# Redesigning a minibinder against a Bacillaceae head-tail adaptor protein

The binder covers a patch of strands and loops on a Bacillaceae head-tail adaptor protein, where exposed hydrophobic side chains lie among charged and polar ones.

Target sequence: MNEYPHTIIFQQKTKIPDGSGGFTEDWATFKVVEALVQPLSGSKYFLAQQIQSKINYKIFMDFDSEINFKFRINYNGKILKIDAPIDQGGLEEVLCLLCVSEVSQ

Starting binder, 63 residues: SKAEEIARVKRRLRRRLIRALRRIEEKARRGEISEEESVELFDEVEASYSRELKKALKRILSS

Here is the predicted structure of the unmutated complex.
């Protein structure tokens, strides 16, 4: 069928009326996408060598110009912040997302 | 047309890339290779994809 083994949910901030003429912010589903999720879990020498940063997930999906760093990702209840969207190969075919997982929501 | 050839090559190489990455992820999840090894293999497959894509486009556009 398709080659992607995982499903991710892109969410965007939205304003929800609070019932008193003001608003609160919440995260609403923007798009559900099939993807490959690669954890970059806790190898100390890899982190020391490559990343001084908090990047701990890479995600591969079909290129989609609507996806950018404003969205967050829900992957099986795990919330990922997009640090960088990368056009893999530069031909708008594969999007690679460098992500940071947040500990709790 | 050349545009159609380019589109077919892009789709084929994308599919090959994702299938290769999926296999590496599966092996790492099963413990058949280490996380370090899987990251290195991912990097190699990603680099190979970029090289093959550039090569194929150069050939099509120069024919």
């Amino acid at each position: 069928m398709n080659e992607y083994p995982h499903t991710i949910i892109f969410q965007q901030k939205t304003k929800i009326p609070d019932g008193s003429g003001g608003f609160t912010e919440d995260w609403a589903t923007f798009k559900v996408v099939e993807a490959l999720v690669q954890p970059l879990s806790g190898s100390k020498y890899f982190l020391a060598q490559q990343i001084q940063s908090k990047i701990n997930y890479k995600i591969f999906m079909d290129f989609d110009s609507e996806i950018n760093f404003k969205f967050r990702i829900n992957y099986n209840g795990k919330i990922l912040k997009i640090d960088a969207p990368i056009d893999q190969g530069g031909l708008e075919e594969v999007l690679c997302l460098l992500c940071v997982s947040e500990v709790s929501q | 047309s050349k545009a159609e050839e380019i589109a077919r090559v892009k789709r084929r190489l994308r599919r090959r890339l994702i299938r290769a990455l999926r296999r590496i992820e599966e092996k790492a999840r099963r413990g058949e290779i280490s996380e370090e090894e899987s990251v290195e293999l991912f990097d190699e497959v990603e680099a190979s994809y970029s090289r093959e894509l550039k090569k194929a486009l150069k050939r099509i556009l120069s024919s």

Substitutions are in the binder, which docks through two helices, and each mutant is compared with the incumbent, the best design so far. All structures and effects come from computational prediction rather than measurement.

## Ile18 to Glu, Arg22 to His

On helix 1, Ile18 packs against target Glu3 and Tyr4, while Arg22 touches Pro5 and hydrogen-bonds to Glu3's backbone. In this mutant, predicted binding is greatly diminished. No reliable pose emerges, but placing a carboxylate beside Glu3 plausibly causes repulsion.

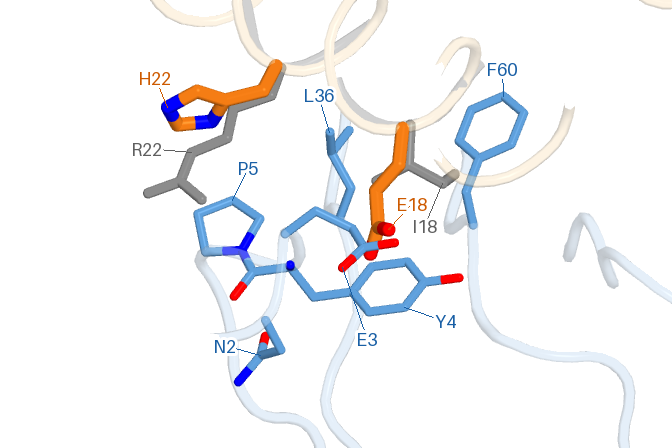
Ile18 to Glu and Arg22 to His overlaid on the earlier pose near target Glu3, Tyr4 and Pro5 (old side chains gray, new orange, target blue). Throughout, dashed lines are the polar contacts of just the one model drawn; the text counts only contacts that most of the models share.

## Arg15 to Ile, Val39 to Asp

Arg15 grazes target Glu3; Val39, on helix 2, brushes Gln38 and Leu40. The pair is predicted to enhance affinity greatly and becomes the incumbent.

Ile15 remains peripheral, while Asp39 hydrogen-bonds to target Gln38 and to Ser41's side chain and backbone. Binder Arg19 and Asp43 gain salt bridges to Glu3 and Lys44, respectively. A short carboxylate seems suited to this polar loop, though neither substitution is tested alone.

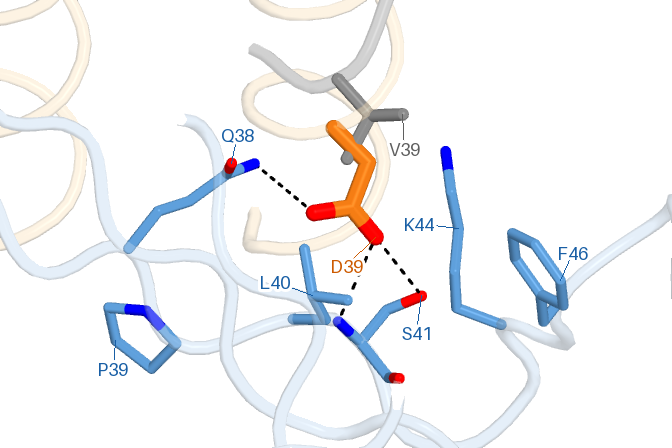
Val39 to Asp beside target Gln38, Ser41 and Lys44.

## Ile15 to His, Asp39 to Tyr, Tyr49 to Ser

Ile15 skims target Glu3, Asp39 bonds to Gln38 and Ser41, and Tyr49 rests on Gln88. Relative to the incumbent, the modelled mutant strongly disfavors complex formation. Its placement is uncertain; tyrosine may crowd the Ser41 loop, and serine offers little packing surface.

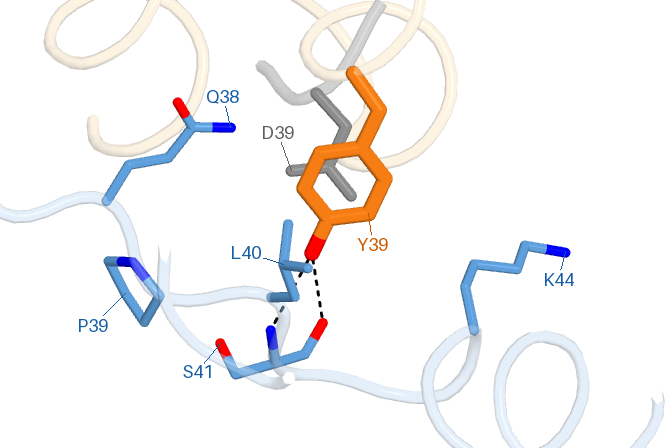
Asp39 to Tyr beside target Gln38 and Ser41.

## Leu17 to Ile, Arg19 to Asn

Leu17 contacts target Val94, and Arg19 pairs with Glu3. This variant is expected to bind far worse. There is no dependable pose to explain why, although both replacements are less favorable in helices and asparagine cannot form the salt bridge.

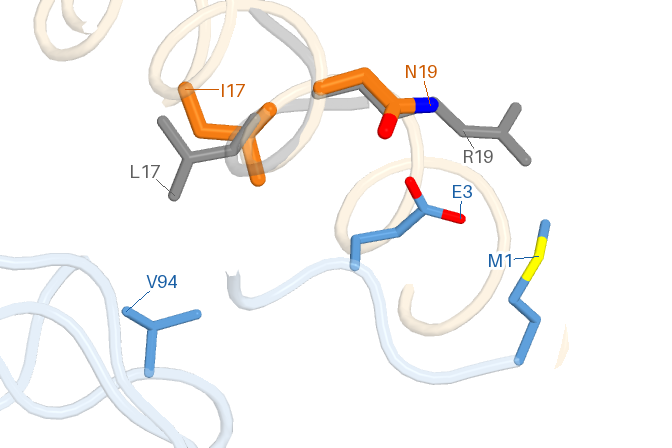
Leu17 to Ile and Arg19 to Asn overlaid on the earlier pose near target Val94 and Glu3.

## Leu21 to Tyr, Phe42 to Gln, Leu53 to Asp

Leu21 and Phe42 share target Phe60, with Phe42 also covering Leu36 and Gln38; Leu53 meets Gly89 and Leu91. Introducing these substitutions sharply lowers predicted binding. The docking becomes unreliable, probably because polar groups replace hydrophobic packing at two sites.

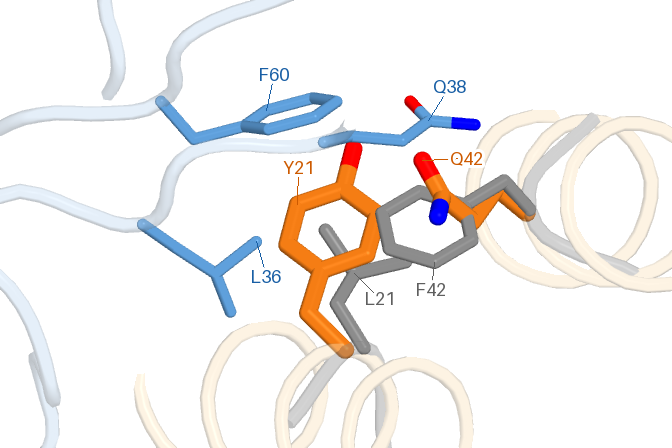
Leu21 to Tyr and Phe42 to Gln overlaid on the earlier pose near target Leu36, Gln38 and Phe60.

## Lys10 to Phe, Asp39 to Thr

Lys10 bonds to target Leu91's backbone and pairs with Glu93; Asp39 holds Gln38 and Ser41. The mutant's computed binding is greatly diminished.

Phe10 still packs against Leu91 and Glu93 but makes neither polar interaction, and Thr39 keeps only the bond to Ser41's backbone. Packing apparently cannot compensate for these combined losses.

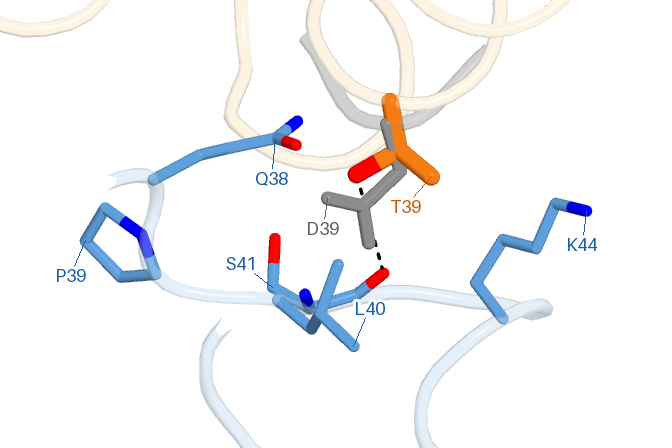
Asp39 to Thr beside target Gln38 and Ser41.

## Lys10 to Arg, Ile18 to Lys, Asp39 to Ser

The original residues engage target Leu91 and Glu93, Glu3 and Tyr4, and Gln38 and Ser41, respectively. The combination is predicted to reduce affinity severely. No trustworthy pose results. Arginine preserves the charge, so losing isoleucine's packing or aspartate's bonds may matter more.

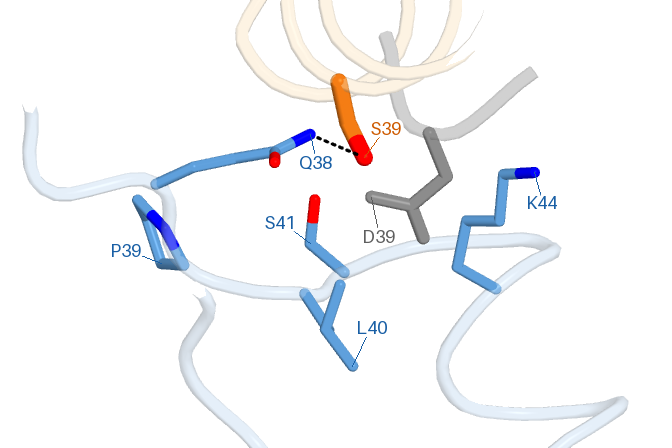
Asp39 to Ser beside target Gln38 and Ser41.

## Arg14 to Asn, Leu21 to Met, Leu53 to Phe

Arg14 bridges target Asp62 and Glu93, Leu21 touches Phe60, and Leu53 meets Gly89 and Leu91. Against the incumbent, this set seems to disfavor the modelled complex heavily. The pose is unresolved, but short, neutral asparagine is an unlikely partner for two acids.

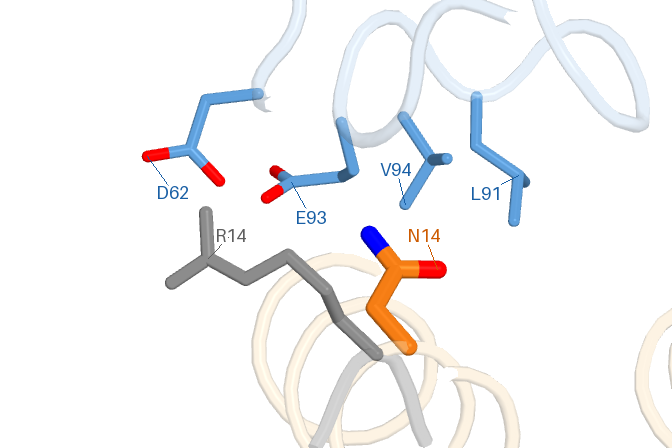
Arg14 to Asn near target Asp62, Glu93 and Val94.

## Arg22 to Thr, Asp39 to Glu, Phe42 to Trp

Arg22 contacts target Glu3 and Pro5, Asp39 holds Gln38 and Ser41, and Phe42 covers Leu36, Gln38 and Phe60. The variant's interface is computed to bind much worse. Without a credible pose, one can only suspect that the larger residues at 39 and 42 fit poorly.

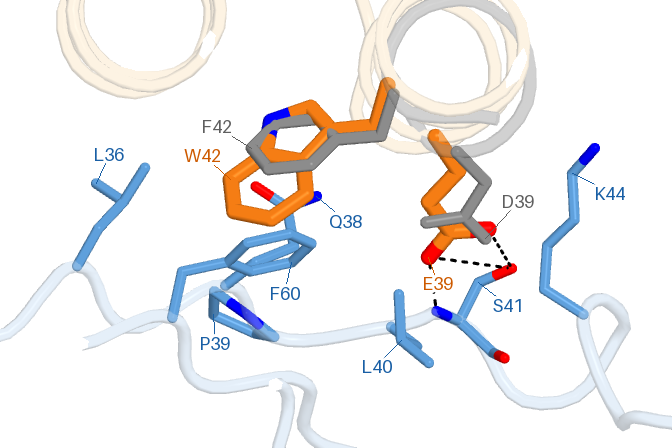
Asp39 to Glu and Phe42 to Trp near target Leu36, Gln38, Ser41 and Phe60.

## Arg11 to Lys, Arg22 to Thr, Leu57 to Val

Arg11 grazes target Glu93, Arg22 bonds to Glu3's backbone and touches Pro5, and Leu57 contacts Leu91. Introducing these raises predicted binding, giving a new incumbent.

Thr22 loses the hydrogen bond but keeps Pro5, while Lys11 and Val57 retain their predecessors' contacts. Binder Leu21 and Glu25 now pack against target Leu36, so smaller side chains may allow closer seating. Thr22's presence here also points toward positions 39 and 42 as the previous mutant's problem.

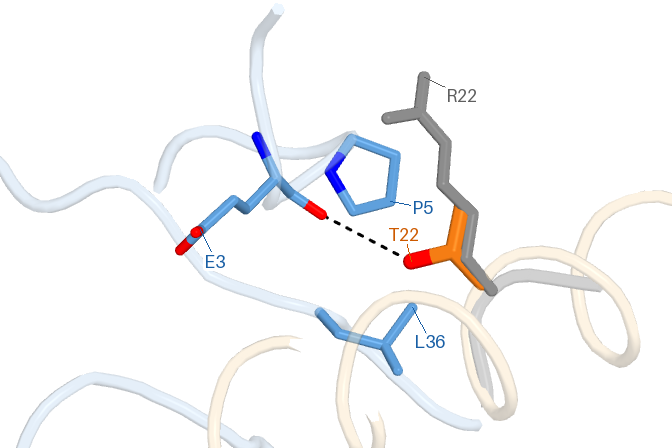
Arg22 to Thr near target Glu3, Pro5 and Leu36.

## Ser38 to His, Asp43 to Glu, Ala47 to Glu

On helix 2, Asp43 pairs with target Lys44; Ser38 and Ala47 lack stable contacts. Predicted binding for this mutant is greatly diminished. No convincing pose remains, and the old contacts explain little, though all three replacements add bulk.

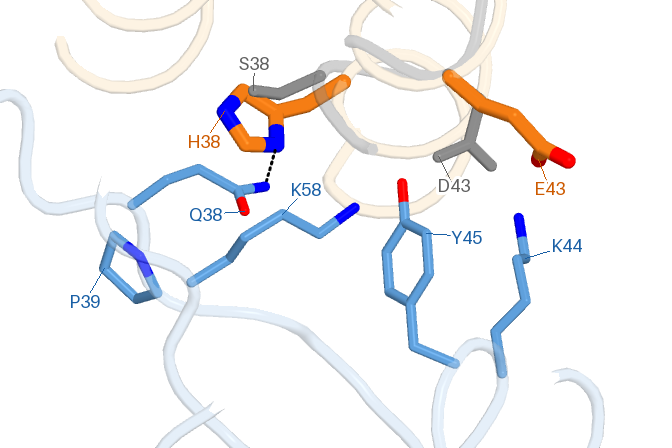
Ser38 to His and Asp43 to Glu near target Gln38, Lys44 and Lys58.

## Ile18 to Val, Arg19 to Gln, Glu46 to Leu

Ile18 packs against target Glu3 and Tyr4, Arg19 now has no stable partner, and Glu46 pairs with Lys58 while touching Phe60. The change is expected to reduce affinity greatly. Docking is uncertain, but leucine would deprive Lys58 of a countercharge.

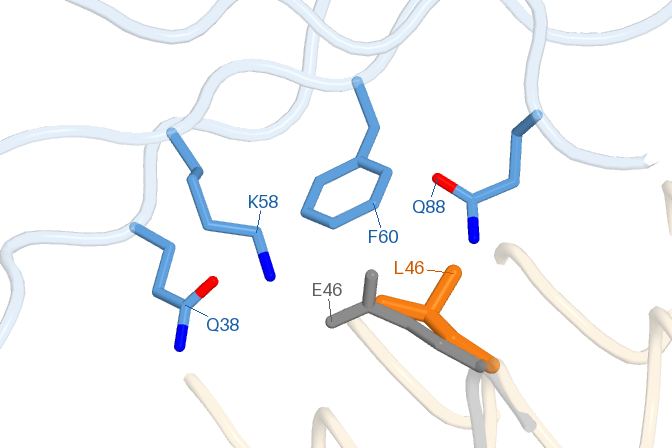
Glu46 to Leu overlaid on the earlier pose near target Lys58, Phe60 and Gln88.

## Arg14 to Ser, Arg19 to Thr, Leu53 to Tyr

Arg14 bridges target Asp62 and Glu93, Arg19 is unengaged, and Leu53 contacts Gly89 and Leu91. Relative to the incumbent, the mutant strongly disfavors binding in the prediction.

The binder shifts: Ser14 grazes target Ile51, Thr19 meets Ile86, and Tyr53 has no lasting contact. Binder Lys10, Ile18 and Leu21 also lose interactions, suggesting that Arg14, Leu53 or both help position the helices.

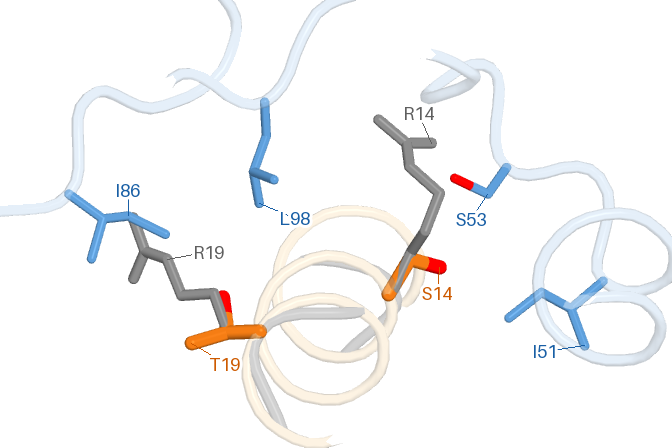
Arg14 to Ser and Arg19 to Thr near target Ile51 and Ile86, with the old binder overlaid on the new pose.

## Lys10 to His, Arg14 to Asn, Glu25 to Ser

Lys10 and Arg14 both pair with target Glu93, Arg14 also reaches Asp62, and Glu25 touches His6 and Leu36. This variant is modelled to bind far worse. It has no reliable placement, plausibly because the acidic patch loses both salt-bridge partners.

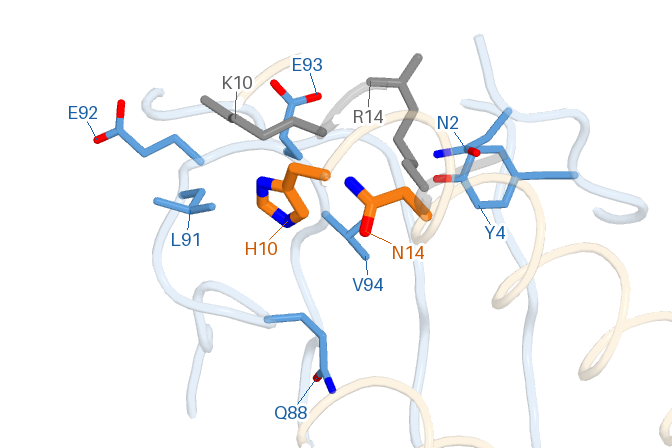
Lys10 to His and Arg14 to Asn near target Leu91, Glu93 and Val94.

## Lys11 to Ile, Glu35 to Met, Phe42 to Glu

Lys11 skims target Glu93, Glu35 touches Ser41, and Phe42 covers Leu36, Gln38 and Phe60. Introducing this set lowers computed binding drastically.

The binder docks differently, with Ile11 on target Gln88 and Val94, Glu42 on Tyr45, and Met35 disengaged. Burying a carboxylate against Leu36 and Phe60 would probably be too costly.

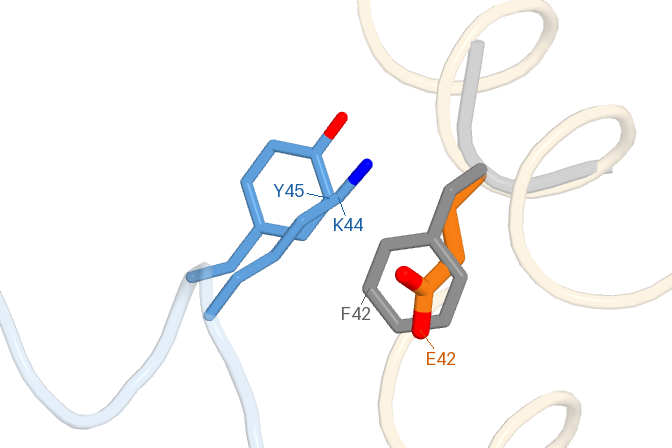
Phe42 to Glu near target Lys44 and Tyr45, with the old binder overlaid on the new pose.

## Glu25 to Gln, Glu40 to Arg, Glu44 to Ala

Glu25 packs against target His6 and Leu36; binder Glu40 and Glu44 make no stable contacts. Predicted binding is enhanced, and this mutant becomes the incumbent.

Gln25 hydrogen-bonds to target Gln38 and Val37's backbone, while Thr22 loses its packing on Pro5. An amide can donate hydrogen bonds that a carboxylate cannot, which may explain the gain. Arg40 and Ala44 remain unengaged, although their altered charge could contribute.

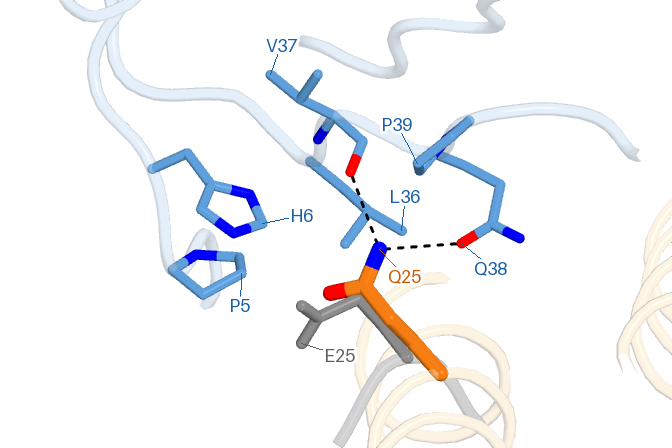
Glu25 to Gln beside target Leu36, Val37 and Gln38.

## Thr22 to Asn, Asp39 to Lys, Glu46 to Leu

Thr22 brushes target Glu3, Pro5 and Leu36, Asp39 bonds to Ser41 beside Lys44, and Glu46 pairs with Lys58. Together the substitutions are predicted to reduce affinity severely. The pose is unreliable, but Lys39 could repel target Lys44, and leucine cannot pair with Lys58.

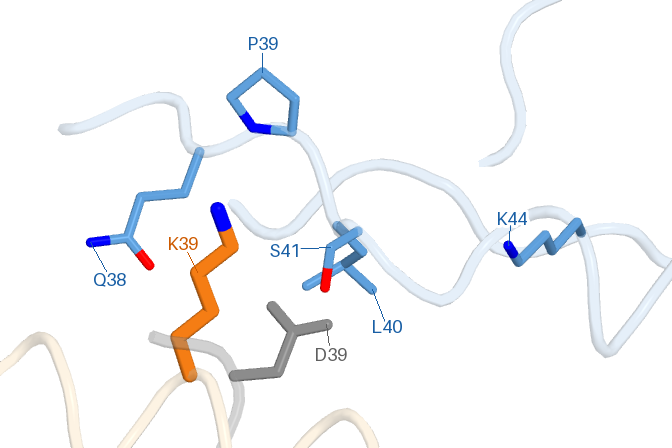
Asp39 to Lys near target Ser41 and Lys44.

## What this target wants from a binder

The best design carries Lys11, Ile15, Thr22, Gln25, Asp39, Arg40, Ala44 and Val57. Its interface is confidently modelled, and its predicted binding far exceeds the starting binder's.

Final sequence: SKAEEIARVKKRLRIRLIRALTRIQEKARRGEISEEESDRLFDAVEASYSRELKKAVKRILSS

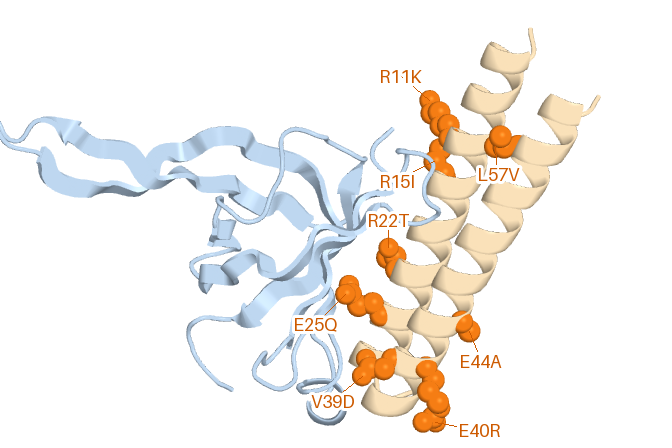
The final complex, with the target pale blue, the binder pale orange and substituted side chains as orange spheres.

The predictions favor hydrophobic packing flanked by matched polar groups, though every mutant combines substitutions, so individual preferences are inferred. Binder Leu21 and Phe42 cover target Leu36 and Phe60. Leu17 and Tyr49 meet Val94, Ile18 meets Tyr4, and Leu53 and Val57 meet Leu91.

On helix 1, the models favor long basic residues: Lys10 at target Leu91's backbone and Arg14 among Glu3, Asp62 and Glu93. An amide at 25 suits target Val37 and Gln38. On helix 2, they favor acids: Asp39 at target Ser41, and Asp43 and Glu46 facing Lys44 and Lys58. Every mutant replacing Asp39 fares far worse, even with glutamate.

The predictions argue against putting charge into the hydrophobic contacts, enlarging Phe42 or Leu53, and removing the charges at 10, 14, 39 or 46.